# Substitutions in a minibinder against a Lactobacillales nucleotide hydrolase

Target sequence: MKIYFAAAIRGGREDRQLYQKLISFLKMNKHQQVLTEHIGSSQLISTRESKLSDKEIRDRDIDLLTQADLVIAETSQPSLGVGYELAQAEQQAKPVIILHRPGKSTLSAMINGTDYFKDKVHQYETLEDAKRVLNSELELVAKQIKNASEEK

Starting binder sequence: PSLILRIILSLVDILAILVKESEKKEEGEEKDMLDEMIDATTDTIFDLEEENEDDPDVRRFFARLR

Structure prediction before any mutation:
Amino acid sequence: MKIYFAAAIRGGREDRQLYQKLISFLKMNKHQQVLTEHIGSSQLISTRESKLSDKEIRDRDIDLLTQADLVIAETSQPSLGVGYELAQAEQQAKPVIILHRPGKSTLSAMINGTDYFKDKVHQYETLEDAKRVLNSELELVAKQIKNASEEK
Amino acid sequence: PSLILRIILSLVDILAILVKESEKKEEGEEKDMLDEMIDATTDTIFDLEEENEDDPDVRRFFARLR
């Protein structure tokens, strides 16, 4: 299972460390691959490359999202990039898990009001809460992918 | 470019080397160490941004991040 993990990288050190711990948790399952495991550094490196246009930077990320079997978005720090990635996931009919800490922000009506994301938004407070949500939801997604294969 | 931006860009160049080496490694101690260095370098770069928000070169570079 290929996972695209989407999160804001400019929200501060504490949030970046949380996302690194979530990515490490996802990688503990040998059947799971995180395509965006170096999310913050990859953005800095792409921005540094003087020959890459904004289109090329965007197209690289959307190509990884297109390859993914699942999109996991952490939405606690508002980000135009994460919002755009969620819209792409909806358009491509990608399975989605949304993790949100209500103590950090109110999730935008643009996400909460989208029917495709109904029942895909999971509130959490702690890393352990997020791990429990991911364990349950990854099992459901894995079954959905398996069932879709068997129907063909 | 300003001195601060030149320092930031040099750290990003180091970051590119670390990421490339980490991607060559299988899961294990070597990869974990490289990933810790990646994380520390990334944090240093963003600390420099926060300390230098008034620098126009710094603002322009970071405005392209999503």

The target was putative 2'-deoxynucleoside 5'-phosphate N-hydrolase 1 from Lactobacillales, and the binder was a three-helix protein of 66 residues. The largely helical site centred on target Leu44 and Ile45. Around this hydrophobic patch lay target Arg10, Arg13, Arg16 and Arg48, and a polar flank formed by Gln20, Lys27, Glu37 and His38.

All structures and binding effects described here were computed, and none was measured. Each design was made from the incumbent, the best design up to that point, and compared with it.

## 1. L9M, A16R, D39A

Together, L9M, A16R and D39A were predicted to be neutral and were not kept. In helix 1, Met9 lay against target Arg48 as leucine had, while Arg16 retained the contact with target Ile45 and added a salt bridge to target Glu49. In helix 2, Ala39 gave up the aspartate's hydrogen bond and packing with target Gln20. Gain and loss may have cancelled.

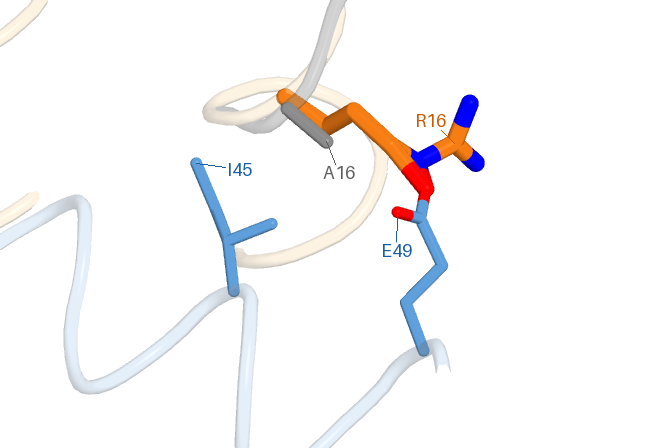
A16R is shown beside target Ile45 and Glu49, with the old side chain gray, the new one orange and target residues blue. These views use one predicted model apiece and draw its polar contacts as dashes; the discussion ignores those that don't recur across predictions.

## 2. P1M, K20R, E27P

The prediction for P1M, K20R and E27P was also neutral, leaving the incumbent in place. Binder positions 1 and 20 had no lasting target contact before or after. Proline at loop position 27 removed a salt bridge to target Lys27 but also a likely repulsion from target Glu37, and binder Lys31 lost its pairing with that glutamate. These charges seemed to contribute little overall.

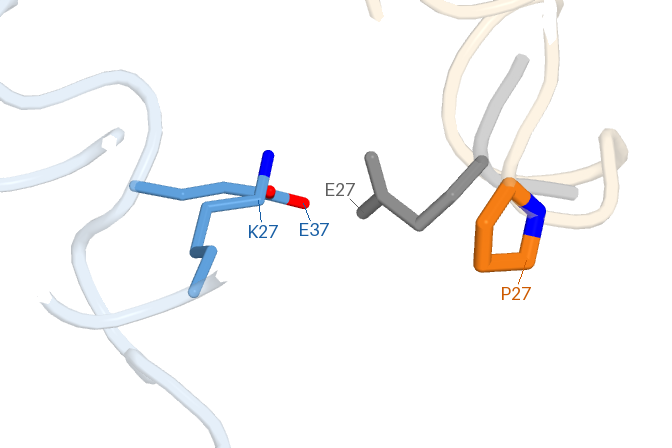
E27P is shown with target Lys27 and Glu37.

## 3. L9Y, S22V, F46L

Combining L9Y, S22V and F46L made no appreciable predicted difference, and the incumbent stayed. Binder Tyr9 still rested on target Arg48, and Val22, like serine, only grazed target His38. In helix 2, Leu46 reached target Ile9 and Arg16 but lost the phenylalanine's contact with Leu44. New salt bridges from binder Asp47 and Glu50 to target Arg16 may have offset this and polar losses elsewhere.

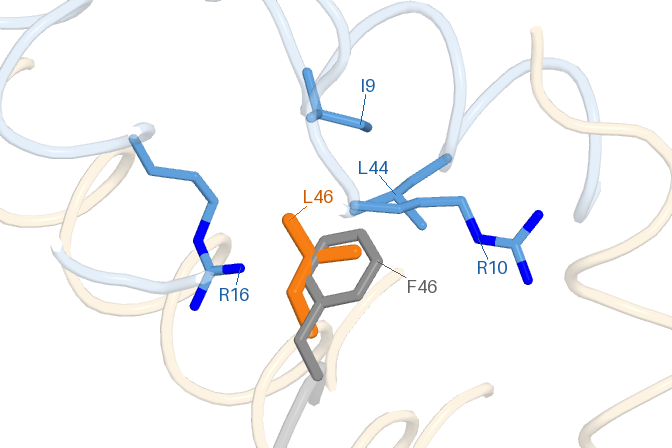
F46L is shown among target Ile9, Arg10, Arg16 and Leu44.

## 4. L15H, A16V, F61P

L15H, A16V and F61P were predicted to be strongly deleterious as a set and were dropped. The complex could not be modelled reliably, so only the old contacts offered clues. Binder Leu15 had covered target Ser41 and Leu44, Ala16 had met target Ile45, and Phe61 had lain against target Thr47 and Arg48. A polar histidine may have suited this patch poorly, and proline could have disrupted helix 3.

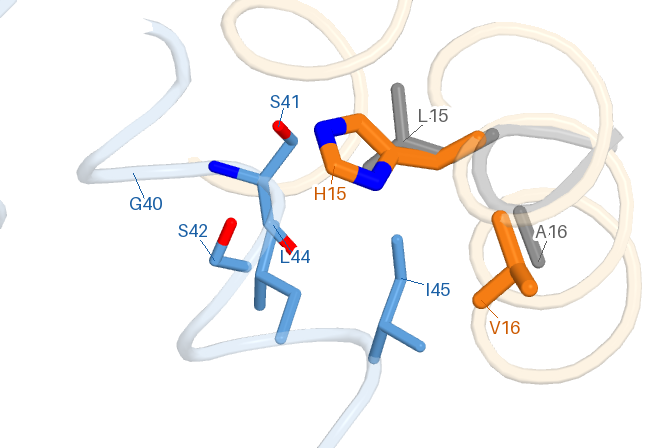
L15H and A16V are laid onto the incumbent's pose near target Ser41, Leu44 and Ile45.

## 5. D35S, F62K, L65F

A strongly deleterious effect was predicted for D35S, F62K and L65F, which were set aside. No dependable binding arrangement emerged. In the incumbent, Asp35 had hydrogen-bonded to target His38, while Phe62 in helix 3 and Leu65 in the tail had both contacted target Arg10 and Leu44. Lysine would have put positive charge near that arginine, and the larger Phe65 may have crowded the tail, but neither was tested alone.

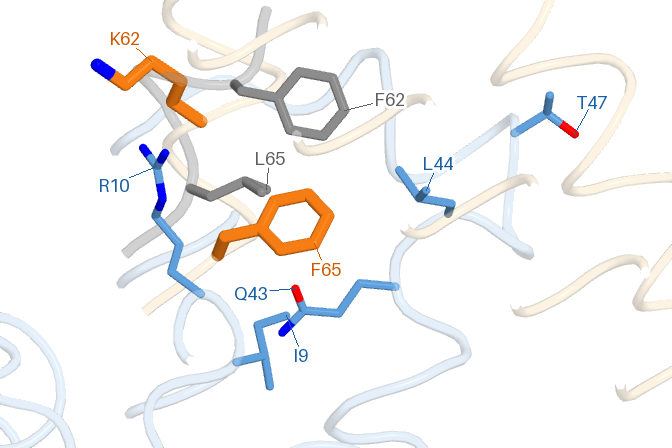
L65F and F62K are shown with target Ile9, Arg10, Gln43, Leu44 and Thr47.

## 6. E27L, I45T, R66L

The design carrying E27L, I45T and R66L was predicted to be strongly deleterious and went no further. Its placement on the target was uncertain. Binder Ile45, in helix 2, had touched target Leu44, and the terminal Arg66 had paired with target Glu85. Reduced hydrophobic cover or loss of that salt bridge could have been responsible. Removing binder Glu27 seemed a less likely cause, since design 2 had tolerated it.

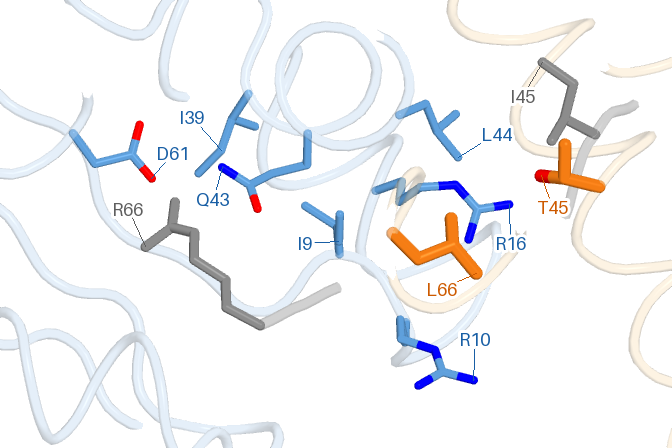
R66L and I45T are laid onto the incumbent's pose near target Ile9, Arg10, Gln43 and Leu44.

## 7. S22F, I38F, D43E

S22F, I38F and D43E were jointly predicted to be deleterious, so the starting design remained the incumbent. The variant had no trustworthy bound structure. Binder Ile38 had sat against target His38, with Ser22 just within reach, and phenylalanines at both positions may have competed for room. Lengthening binder Asp43 could also have disturbed its salt bridges to target Arg13 and Arg16.

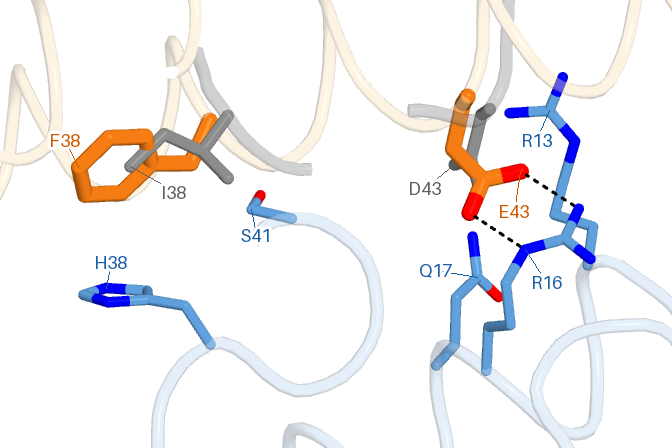
D43E and I38F are shown with target Arg13, Arg16 and His38.

## 8. E23L

On its own, E23L was predicted to be neutral and was not adopted. Leucine at this helix 1 position turned a marginal contact with target His38 into proper packing, while binder Asp39 lost its hydrogen bond to target Gln20. An added hydrophobic contact was thus no guarantee of a predicted gain.

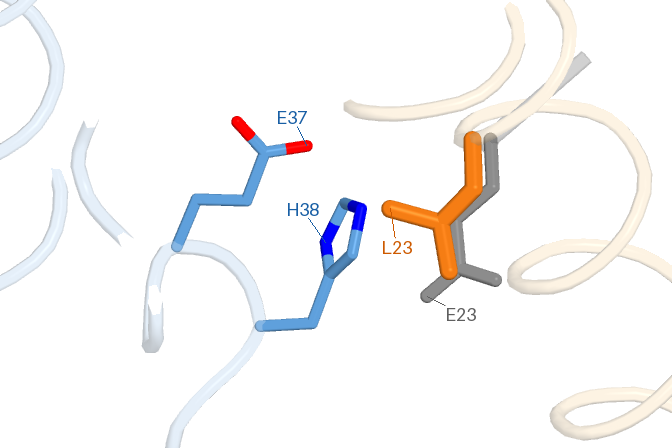
E23L is shown beside target Glu37 and His38.

## 9. S22Y, D39Y, L65I

S22Y, D39Y and L65I were predicted to be strongly beneficial, and this design became the incumbent. Where serine had only brushed target His38, binder Tyr22 packed against His38 and Glu37 and hydrogen-bonded to Lys27 and Glu37. Binder Tyr39 exchanged the aspartate's hydrogen bond to target Gln20 for one to the Glu37 backbone, and lay against Gln20 and His38. Tyrosine plausibly suited this flank by offering both a broad ring and a hydroxyl.

In the tail, Ile65 kept only target Arg10 and Leu44 of the leucine's partners. Elsewhere, binder Thr42 gained a hydrogen bond to target Ser41, binder Asp47 and Glu50 paired with target Arg16, and binder Glu27 and Lys31 lost their salt bridges. This design alone could not apportion the gain.

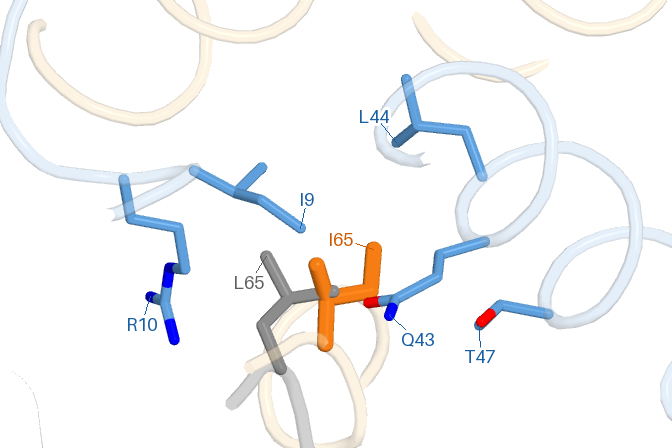
L65I is shown among target Ile9, Arg10, Gln43, Leu44 and Thr47.

## 10. V12Q, I45N, F46T

The predicted effect of V12Q, I45N and F46T was strongly deleterious, and none was carried forward. No convincing complex was obtained. Binder Val12 in helix 1 and Ile45 and Phe46 in helix 2 had all converged on target Leu44. Making them polar at once probably stripped the hydrophobic centre from the interface.

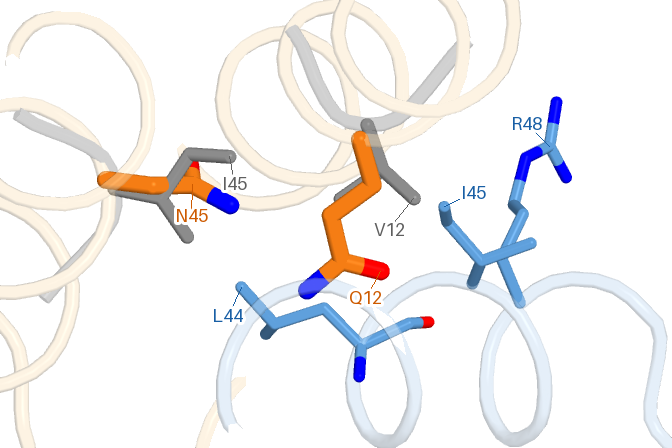
V12Q and I45N are laid onto the incumbent's pose beside target Leu44, Ile45 and Arg48.

## 11. Y39D

The reversion Y39D was predicted to be deleterious, so tyrosine stayed. Binder Asp39 still touched target Gln20 but lacked the ring's contact with His38 and the hydrogen bond to the Glu37 backbone. Binder Thr42 also lost its bond to target Ser41, and contacts gained elsewhere evidently did not compensate. This isolated Tyr39 as a contributor to design 9.

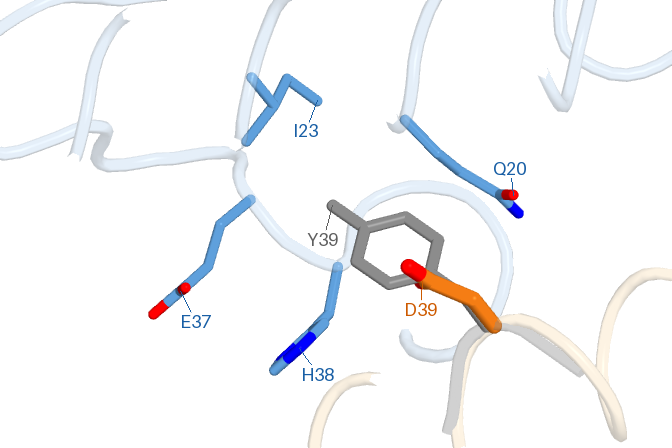
Y39D is shown with target Gln20, Ile23, Glu37 and His38.

## 12. Y39M, E49D, I65L

Taken together, Y39M, E49D and I65L were predicted to be strongly deleterious and were discarded. Binder Met39 retained only target Gln20 as a partner. Asp49 in helix 2 preserved the salt bridge to target Arg10, and binder Leu65 regained target Ile9, Gln43 and Thr47. Losing the tyrosine probably mattered, but the contacts did not explain the size of the drop.

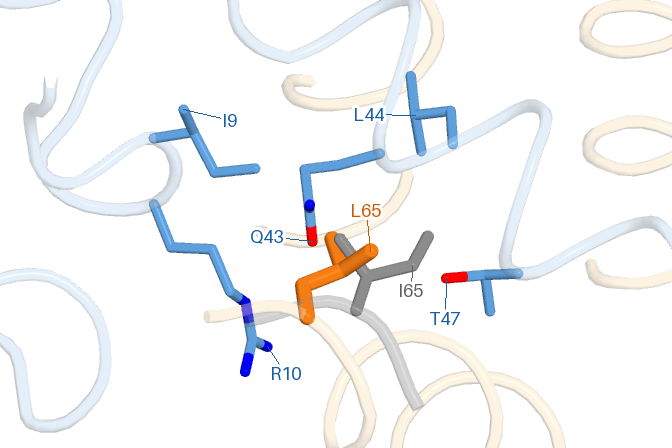
I65L is shown with target Ile9, Arg10, Gln43, Leu44 and Thr47.

## 13. D47W

The single substitution D47W was predicted to be beneficial and gave a new incumbent. This helix 2 position traded salt bridges to target Arg13 and Arg16 for packing against Arg13, on which binder Asp43 now also rested. An indole ring can lie favorably along an arginine, which may account for the gain. Binder Tyr39 shifted from target Glu37 and His38 toward Arg16 and Gln17, suggesting that its value did not depend on one particular hydrogen bond.

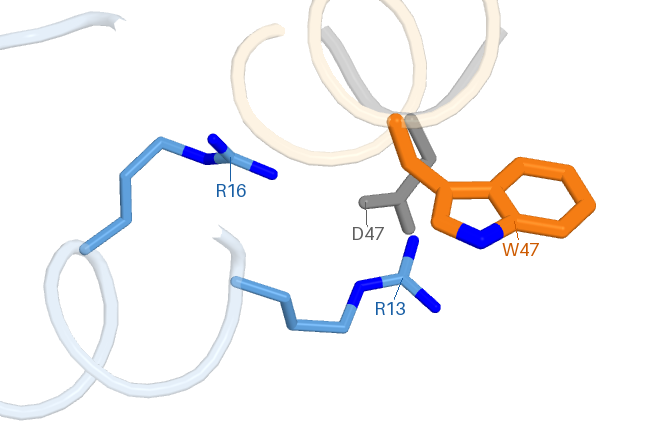
D47W is shown beside target Arg13 and Arg16.

## 14. E36L

E36L was neutral in the prediction, and the incumbent was unchanged. Binder Glu36, in helix 2, had made no stable target contact, and leucine merely skimmed target Gln20. The position appeared too peripheral for this exchange to matter.

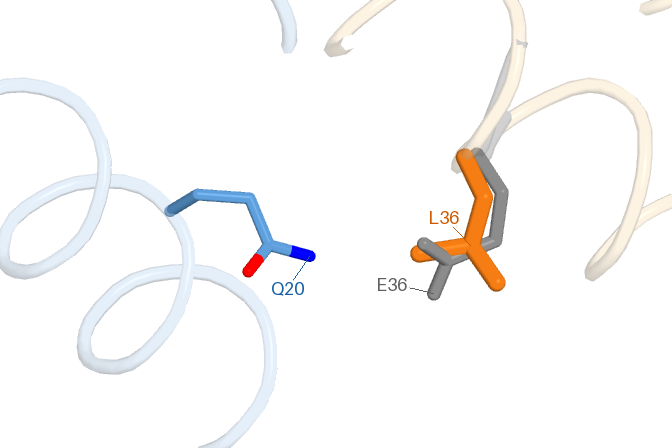
E36L is shown near target Gln20.

## 15. D13Q, Y39N, F62Y

For D13Q, Y39N and F62Y the prediction was strongly deleterious, and the set was rejected. The binding mode was left unresolved. Glutamine removed the charge with which binder Asp13, in helix 1, had paired with target Arg48. Asparagine was probably too small to replace Tyr39 across target Arg16, Gln17 and Gln20, and Tyr62 added a hydroxyl to a ring that had lain against target Leu44. Any of these could have contributed.

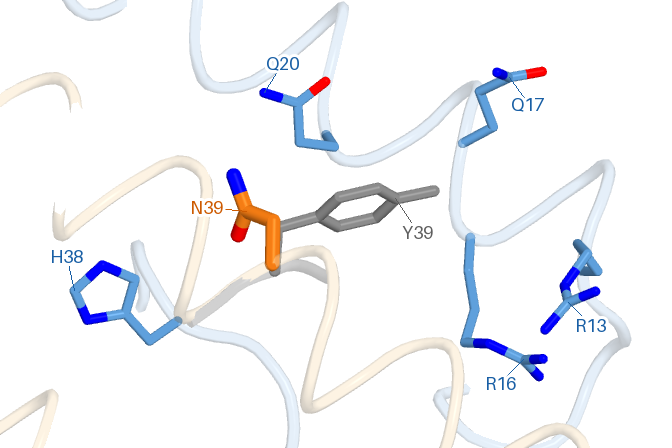
Y39N is laid onto the incumbent's pose near target Arg16, Gln17 and Gln20.

## 16. T42Y, F46M, R66H

T42Y, F46M and R66H were predicted to be beneficial and were all carried forward. In helix 2, Tyr42 replaced the threonine's hydrogen bond to target Ser41 with packing across Arg16, Gly40, Ser41 and Leu44. A turn away, Met46 kept target Arg16 and Leu44 but lost Ile9. Binder His66 gave up the salt bridge to target Glu85 and made a backbone hydrogen bond to Gln43. The flexible methionine may have made room for the new ring, although the individual effects were not separated.

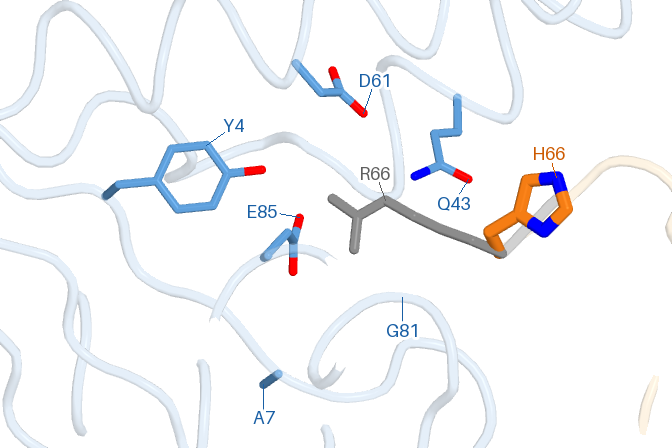
R66H is shown with target Gln43, Gly81 and Glu85.

## 17. D43S

A deleterious effect was predicted for D43S, so the aspartate was retained. From helix 2, Asp43 had packed against target Arg13 and formed salt bridges with Arg13 and Arg16, whereas serine scarcely reached Arg16. The arginines appeared to need a negative partner here.

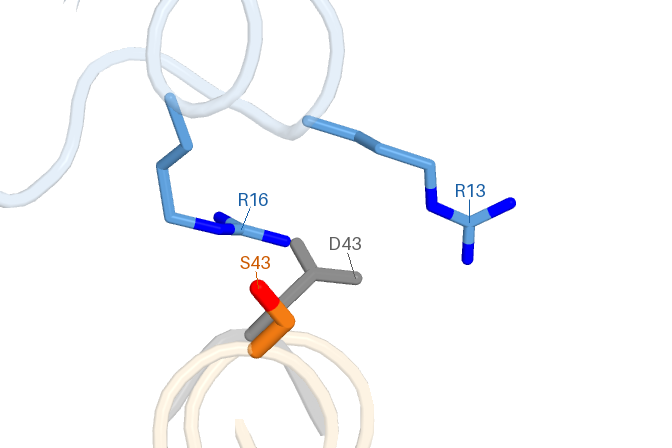
D43S is shown beside target Arg13 and Arg16.

## The final design and what the target favored

Design 16 was the best overall, with a large predicted advantage over the start and a confidently modelled interface. It carried S22Y, D39Y, T42Y, F46M, D47W, L65I and R66H.

Final binder sequence: PSLILRIILSLVDILAILVKEYEKKEEGEEKDMLDEMIYATYDTIMWLEEENEDDPDVRRFFARIH

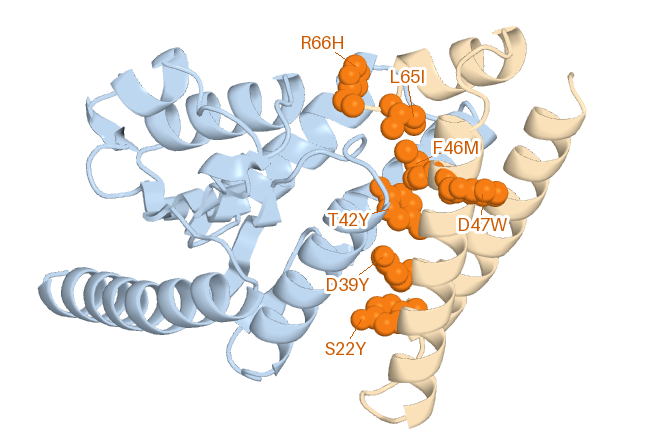
The whole final complex is shown with the target pale blue, the binder pale orange and the side chains that differ from the start as orange spheres.

The predictions favored a hydrophobic centre over target Leu44, Ile45 and their neighbours, supplied by binder Val12, Leu15, Val19, Ile45, Met46, Phe61, Phe62 and Ile65. Around it they favored aromatic residues with polar groups: Tyr22 at target Lys27, Glu37 and His38, Tyr39 at target Arg16 and Gln20, Tyr42 between target Arg16 and Leu44, and Trp47 on target Arg13. Single substitutions supported Tyr39 and Trp47, whereas Tyr22 and Tyr42 arrived only in combinations.

The preferred partner for the target's arginines depended on position: aspartate outperformed serine at binder position 43, but tryptophan outperformed aspartate at 47. Binder Asp13, Glu50 and Arg64 made further modelled salt bridges, to target Arg48, Arg16 and Asp54 respectively, and positions 9, 23, 27 and 36 tolerated change. The predictions argued against removing the ring at 39 or the charge at 43 and, on the evidence of combined substitutions only, against polar residues in the hydrophobic centre or proline in helix 3.